Side-chain replacements in a minibinder against a Fibrobacter glycosyltransferase

The target was a glycosyltransferase family 2 protein from Fibrobacter sp., possibly a single domain of it. Its site comprised largely hydrophobic strands, bordered by helices and by loops rich in aspartate. All structures and binding outcomes described here were computed, and none was measured in an assay.

Target sequence: MDDLKVSVIVPVYNVERYLDRCVGSIVGQTYKNLEIILVDDGSPDKSPEMCDVWAKKDARIKVIHKKNGGLGDARNAGLDVASGDLIGFVDSDDWCEPTMYEKMIASYKEHRMPVVVCDVWVDWENGWPSEKKCFGEGSVSWNRI

Starting binder, 71 residues: DNYYDEKVTVTLIFDEETGDYAEIRYDFEESGIYLIIYLYKENGKWRMEVESNIDDEDFIRKYFNFIFLKR

Predicted structure:
């Protein structure tokens, strides 16, 4: 059983074409202990209604409807209501590999680092299979302040 | 053969004494782009801010793939 709750904050603006894939990928995660916070940033398209439909389908989903203030304002609105032990973000025009949160939580438990960063999937326009963007090809350092 | 990927240096900064501050800094080595995601407590609430030397929100938002400990 998944013992740590992750609040997943999803800013939503003008993403009616992508929102179902994004939210579906979060709902379908192998890690189940999620609070999913969809922050409608005054979206002018169908996205606000789509958020409300998703909230009826999955009890883990909460929706905030707010006046447009930009992605940063939307992320902070989600932070204000997040109740999880950990906080994560997912861009509403993107999607998550099914085991993304399971792997991040496993890394958190193993290393106990206050921040865990994961790779993202890259879709190629030339029809090549999706692939992860390689996070680990750079260098990582810690600086104490 | 990853022609479009740029080597990026990721720096994680954390105030271990308070637990009230963290940064995730991305430095893109070829383009000179930098992106800093600030996470800090202000008046008991977590806030997030972003600093970058570019004004491309579509680019910036791709780097929010992290989780952090809420305390």
């Amino acid at each position: 059983m998944d013992d740590l709750k992750v609040s997943v904050i999803v800013p939503v603006y003008n993403v009616e074409r992508y929102l179902d894939r994004c939210v579906g990928s979060i709902v379908g995660q192998t890690y189940k202990n999620l609070e999913i916070i969809l922050v409608d940033d005054g979206s002018p398209d169908k996205s606000p209604e789509m958020c409300d439909v998703w909230a009826k389908k999955d009890a883990r989903i909460k929706v905030i409807h707010k006046k447009n203030g930009g992605l940063g304002d939307a992320r902070n609105a989600g932070l204000d209501v997040a109740s999880g032990d950990l906080i994560g973000f997912v861009d509403s025009d993107d999607w998550c590999e099914p085991t993304m949160y399971e792997k991040m939580i496993a890394s958190y438990k193993e290393h106990r680092m206050p921040v865990v960063v994961c790779d993202v999937w890259v879709d190629w326009e030339n029809g090549w299979p999706s692939e992860k963007k390689c996070f680990g090809e750079g260098s990582v350092s810690w600086n104490r302040i | 053969d990853n022609y479009y990927d740029e080597k990026v240096t990721v720096t994680l900064i954390f105030d271990e004494e308070t637990g009230d501050y963290a940064e995730i800094r991305y430095d893109f080595e070829e383009s000179g782009i930098y992106l800093i995601i600030y996470l800090y407590k202000e008046n008991g609430k977590w806030r997030m801010e972003v600093e970058s030397n570019i004004d491309d929100e579509d680019f910036i938002r791709k780097y929010f793939n992290f989780i952090f400990l809420k305390r």

In the starting model, the binder's fifth strand, Phe66 to Leu69, formed backbone hydrogen bonds with target Ile87, Pro114 and Val116, while its first strand lay along the target's C-terminal segment. Each candidate was built on the incumbent, the best design so far, and compared with it. All replacements were in the binder.

With p.Glu57Phe, the binder was predicted to hold the target less firmly. Glu57, in the binder's helix, had rested against target Leu71 and formed a salt bridge with target Arg75. Phenylalanine cannot pair with that charge and found no lasting partner. The binder also moved, and its Ile67 and Phe68 lost packing against target Val116 and Phe89, respectively, which may have contributed. The starting design remained the incumbent.

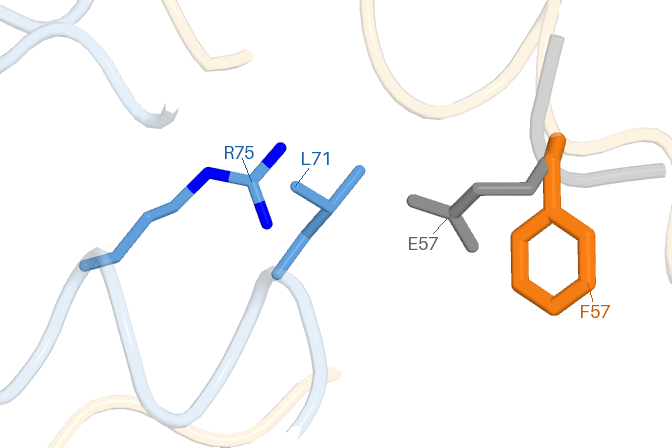
Replacement p.Glu57Phe with target Leu71 and Arg75; close-ups show the old side chain in gray, the new one in orange and target residues in blue. In every panel, a dashed line is a polar contact in that particular model; only those that persist from model to model count as bonds in the text.

For p.Asn2Ser with p.Glu16Ala, predicted binding moved in neither direction, and the incumbent stayed. Both positions lay in binder loops. Asn2 had grazed target Trp124 and Glu16 had formed a salt bridge with target Arg144, whereas neither new residue kept a contact. These peripheral interactions appeared dispensable, as solvent-exposed ion pairs often are.

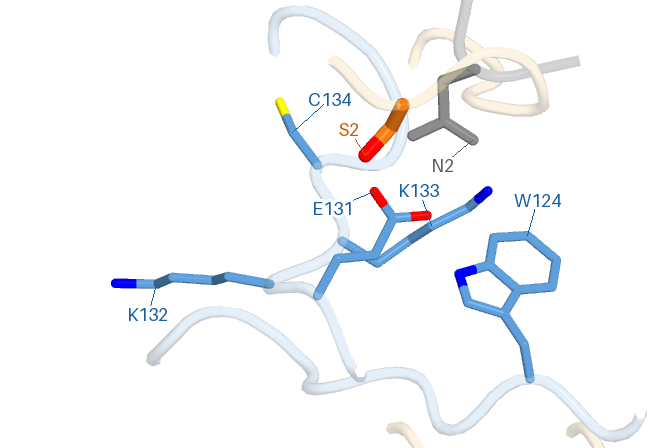
Replacement p.Asn2Ser with target Trp124 and Glu131 to Cys134.

In silico, the affinity of the p.Arg61Lys variant improved, and it became the incumbent. From the binder's helix, Arg61 had touched target Leu71 and formed salt bridges with target Asp91 and Asp93. Lysine kept a positive charge suited to this acidic loop, lying against Asp91 and pairing only with Asp93. The reduced contacts did not explain the gain.

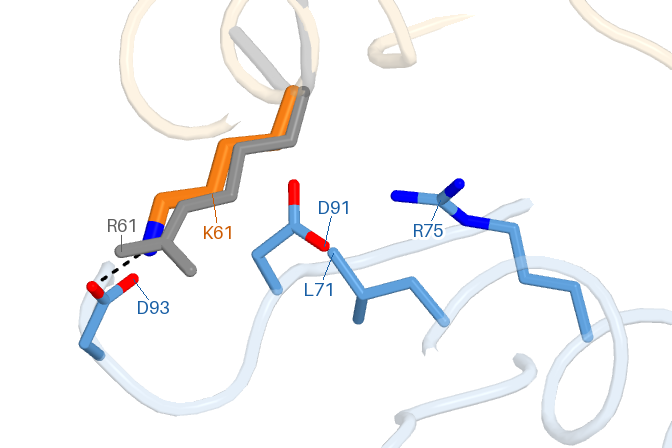
Replacement p.Arg61Lys with target Leu71, Arg75, Asp91 and Asp93.

Carrying p.Tyr26Gln, the binder was essentially unchanged in predicted binding. The ring of Tyr26, on the second strand, had met target Val117, and the smaller, polar glutamine did not. Meanwhile binder Lys61 reached target Leu71, and binder Lys62 paired with target Asp91 and Asp93. The lost contact was perhaps minor or offset by these gains. The replacement was not kept.

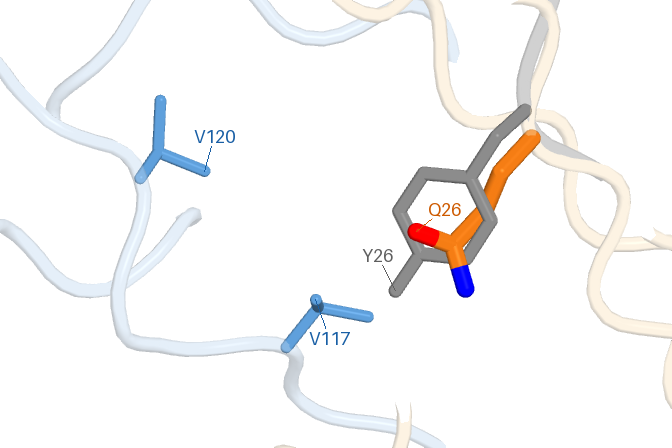
Replacement p.Tyr26Gln with target Val117 and Val120.

Carrying p.Lys61Arg, p.Phe66Leu and p.Leu69Ala, the binder formed a weaker predicted interaction than the incumbent and was set aside. Arg61 kept the salt bridge to target Asp93 and touched Leu71. On the fifth strand, Leu66 retained target Phe89 and Val117 but lost Val115, and Ala69 kept its backbone bond to target Pro114 while its packing moved from that residue to Leu86 and Tyr108. Binder Phe64 also left target Phe89. Smaller side chains may have loosened the interface, but the candidate also undid the earlier gain at position 61.

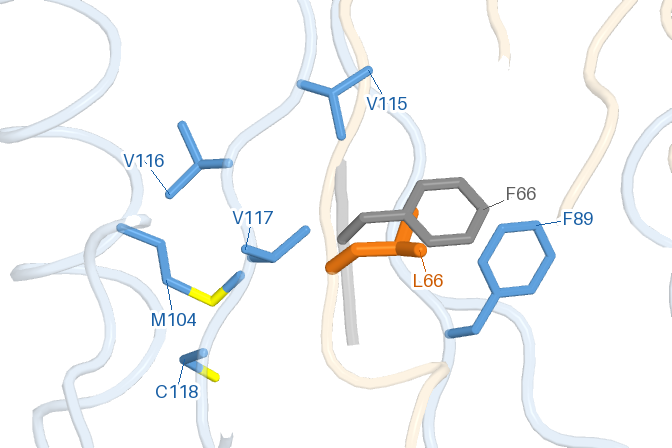
Replacement p.Phe66Leu with target Phe89, Met104 and Val115 to Cys118.

Together, p.Leu12Lys, p.Arg47Gln and p.Ile67Ala made the modelled binding far worse, and none was kept. Ile67 had nestled among target Leu86, Ile87, Tyr101, Met104 and Val116; alanine preserved only the backbone bond to Val116. On the fourth strand, Gln47 lacked the arginine's salt bridge to target Asp80 and its hydrogen bond to the Asn76 backbone. On the first, Lys12 still touched target Trp142 but exchanged a backbone bond with Asn143 for a hydrogen bond to the Val115 backbone. Emptying a hydrophobic pocket was a plausible cause, though the three effects could not be separated.

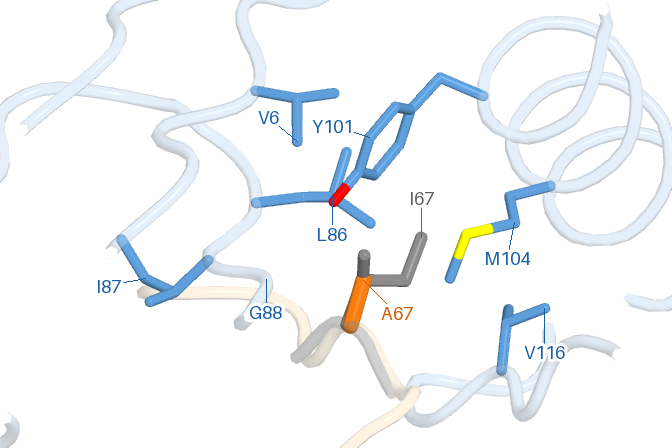
Replacement p.Ile67Ala with target Val6, Leu86, Ile87, Gly88, Tyr101, Met104 and Val116.

With p.Ile13Trp, p.Lys61Arg and p.Phe68Leu, the binder's predicted hold on the target weakened, leaving the incumbent in place. Trp13 added target Trp142 to an existing contact with Ile145, and Arg61 kept the lysine's partners. Phe68 had lain against target Leu79, Ile87 and Phe89. In the repositioned binder, Leu68 instead met target Val6, Leu86, Tyr101 and Met104 and bonded to the Val116 backbone, largely the former surroundings of binder Ile67. This suggested that the strand had slipped out of register, although no single replacement could be blamed.

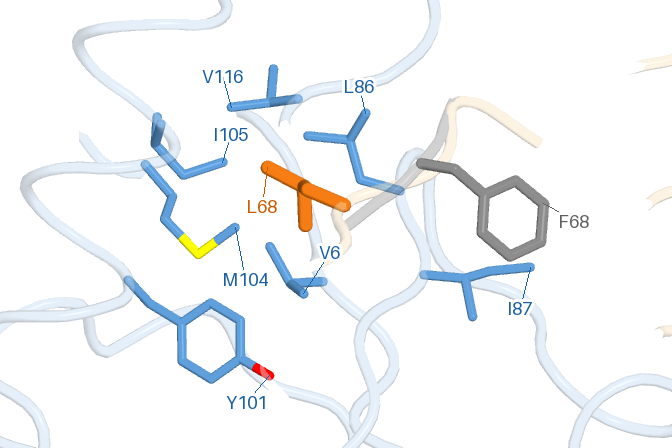
Replacement p.Phe68Leu with target Val6, Leu86, Ile87, Tyr101, Met104, Ile105 and Val116.

For p.Arg47Ser, p.Met48Asn and p.Phe66Trp combined, predicted binding fell steeply, and the candidate was dropped. The binder could not be placed reliably, so no new contacts could be assigned. Arg47 had engaged target Asn76 and Asp80, Met48 had lain against target Arg75 and Phe89, and Phe66 had covered target Phe89, Val115 and Val117. Losing a charge, introducing a polar group beside Phe89 and enlarging the ring could each have contributed.

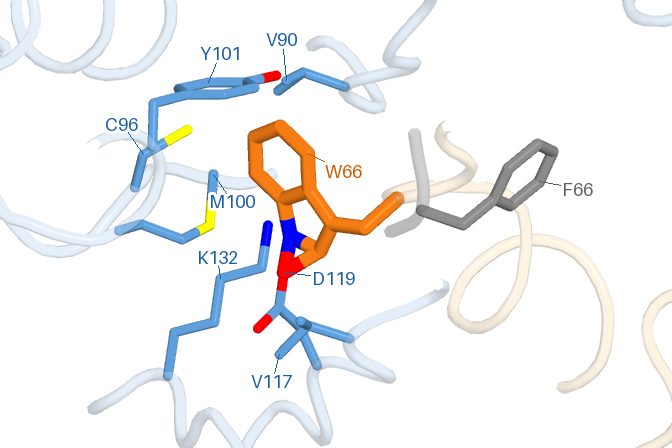
Replacement p.Phe66Trp with target Val90, Cys96, Met100, Tyr101, Val117, Asp119 and Lys132.

In silico, the affinity of the variant with p.Phe66Leu alone declined, and the incumbent was retained. Where the ring had spanned target Phe89, Val115 and Val117, leucine only brushed Val116 and Val117. Binder Phe64 and Leu69 also lost their packing against target Phe89 and Pro114, respectively. Hydrophobicity alone thus seemed insufficient here, and the breadth of the ring probably helped to seat its neighbours.

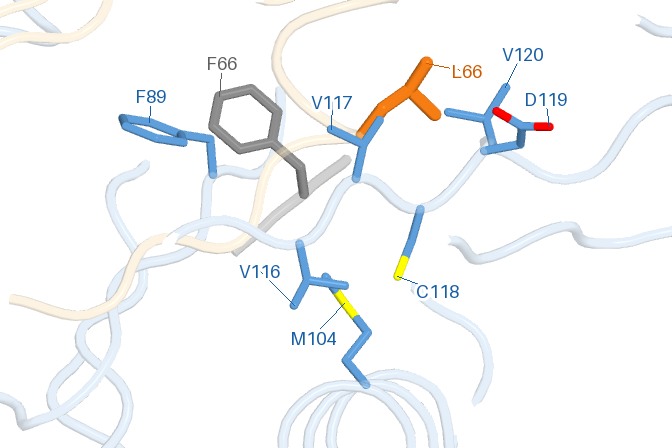
Replacement p.Phe66Leu with target Phe89, Met104 and Val116 to Val120.

Carrying p.Leu35Ile and p.Met48Leu, the binder was improved in predicted binding and became the incumbent. Position 35, on the third strand, stayed clear of the target with either residue. Leu48 kept the methionine's backbone bond to target Asn76 and its contact with Phe89, but not that with Arg75, and binder Asn65 settled against target Cys118. The less flexible leucine may have suited the aromatic surface, but the contacts did not show which replacement helped.

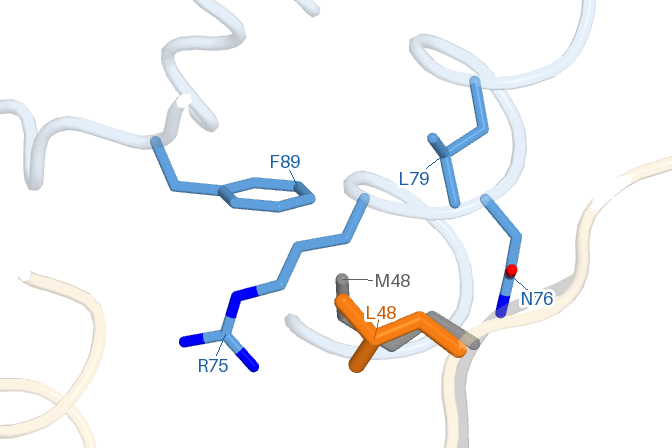
Replacement p.Met48Leu with target Arg75, Asn76, Leu79 and Phe89.

Carrying p.Ala22Ile, the binder formed a stronger predicted interaction and replaced the incumbent. Ala22, on the second strand, had scarcely reached target Val115, whereas isoleucine sat firmly against it. Binder Tyr26 and Leu48 also regained contact with target Val117 and Arg75, respectively. A larger, beta-branched side chain suits a strand and probably filled spare room over the valine.

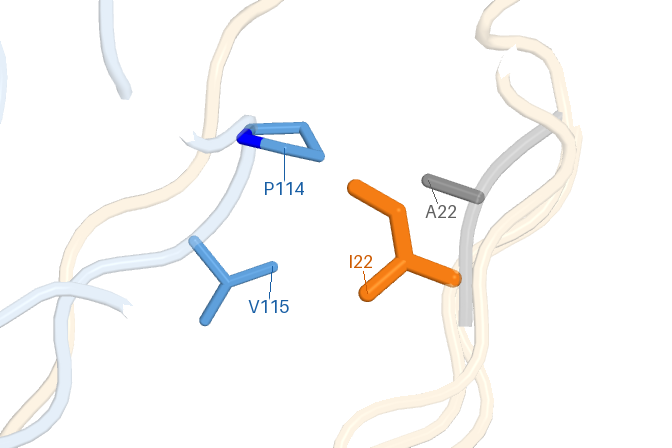
Replacement p.Ala22Ile with target Pro114 and Val115.

The combination of p.Glu29Val, p.Tyr63His and p.Phe66Met made the computed binding far worse and was not adopted. Loop position 29 lay away from the target throughout. Tyr63, in the helix, had touched target Val120, and histidine lost this contact. Met66 kept the phenylalanine's partners, target Phe89 and Val117, and added Val115, while target Leu86 passed from binder Ile67 to Leu69. Loss of the ring at 66 may again have mattered, but these modest changes did not account for so large a decline.

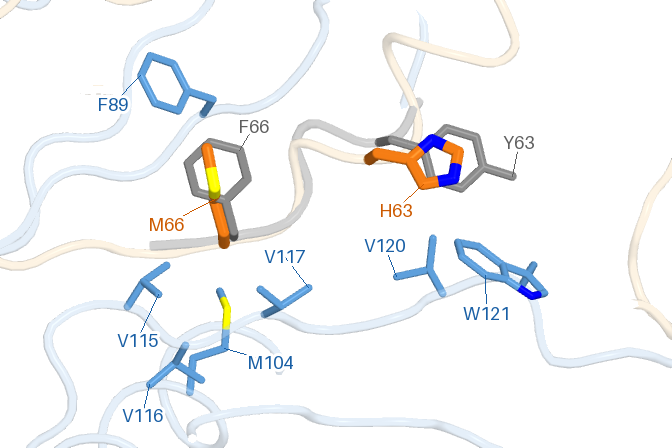
Replacements p.Phe66Met and p.Tyr63His with target Phe89, Met104, Val115 to Val117, Val120 and Trp121.

With p.Phe68Ile, the binder was expected to hold the target far less firmly, so the incumbent stood. Isoleucine kept the backbone bond and packing with target Ile87 and touched Val115, but no longer reached Leu79 or Phe89. Because this replacement came alone, it suggested that the ring's reach from the target strand to the adjacent helix was important, consistent with the earlier candidate bearing Leu68.

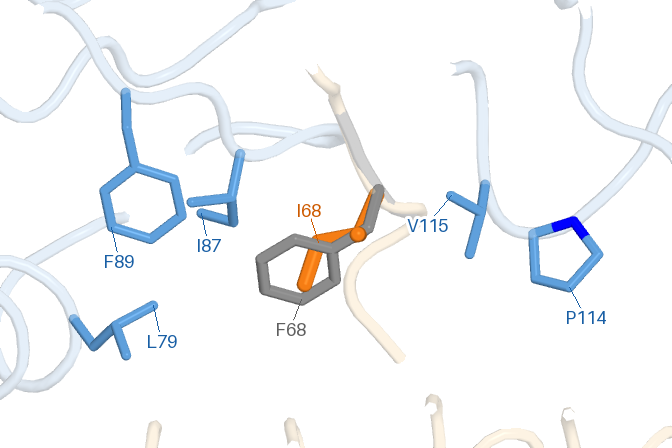
Replacement p.Phe68Ile with target Leu79, Ile87, Phe89, Pro114 and Val115.

For p.Val10Tyr with p.Glu57Gly, predicted binding stayed about level, and neither was kept. Val10, on the first strand, had only skimmed the target; tyrosine lay against target Val117 and Gly138 and made backbone hydrogen bonds with Ser139. Glycine gave up the contact with target Leu71, by then Glu57's only partner. The effects may have cancelled, or both may have been small.

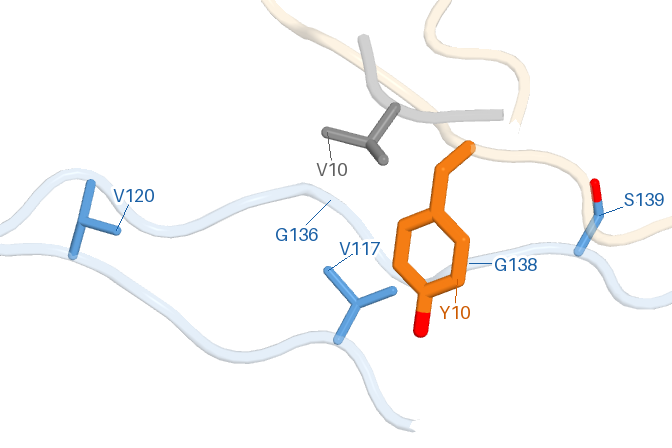
Replacement p.Val10Tyr with target Val117, Val120, Gly136, Gly138 and Ser139.

In silico, the affinity of the variant with p.Asp5His, p.Thr9Asn and p.Ile13Thr improved, making it the incumbent. None of the outgoing residues had held a persistent contact in the preceding model. His5, in a loop, hydrogen-bonded to target Glu131, which aspartate would tend to repel. On the first strand, Asn9 bonded to the side chain and backbone of target Ser139, and Thr13 lay against target Asn143 and Ile145. Binder Lys7, Val10 and Tyr26 also gained contacts. Polar side chains apparently suited this edge of the site, though the credit belonged to the set.

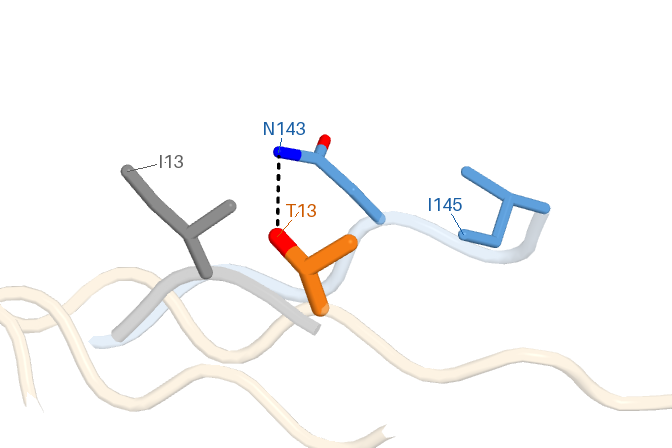
Replacement p.Ile13Thr with target Asn143 and Ile145.

Carrying p.Leu69Tyr, the binder was comparable to the incumbent in predicted binding and did not displace it. Tyrosine preserved the leucine's contacts with target Tyr108 and Pro114, including the backbone bond, and added Leu86, while binder His5 lost its hydrogen bond to target Glu131. This end of the fifth strand seemed to accommodate a ring without net benefit.

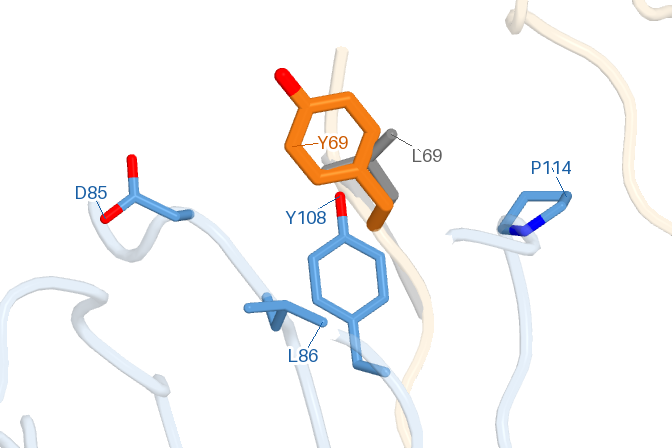
Replacement p.Leu69Tyr with target Asp85, Leu86, Tyr108 and Pro114.

The best design overall carried p.Asp5His, p.Thr9Asn, p.Ile13Thr, p.Ala22Ile, p.Leu35Ile, p.Met48Leu and p.Arg61Lys. It was predicted to bind far better than the starting design, with a confidently modelled interface.

Final binder: DNYYHEKVNVTLTFDEETGDYIEIRYDFEESGIYIIIYLYKENGKWRLEVESNIDDEDFIKKYFNFIFLKR

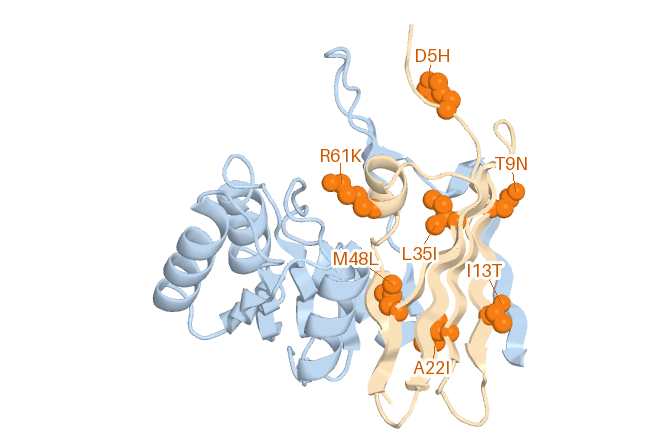
The final complex, with the target in pale blue, the binder in pale orange and side chains that differ from the start as orange spheres.

The predictions favored a binder whose fifth strand paired with the target backbone and presented Phe66 to target Phe89, Val115 and Val117, and Phe68 to target Leu79, Ile87 and Phe89. Between them, Ile67 occupied the pocket lined by target Leu86, Tyr101 and Met104, although it was never varied alone. They also favored isoleucine at 22 over target Val115 and lysine at 61 beside target Asp93. Support from combined replacements extended to leucine at 48 against target Phe89, retention of Arg47 beside target Asp80, and polar residues at 5, 9 and 13 along the target's C-terminal segment. Binder positions 2, 16 and 26 appeared tolerant, and 69 accepted leucine or tyrosine. The predictions argued against phenylalanine at 57 and, most clearly, against trading the rings at 66 and 68 for aliphatic side chains.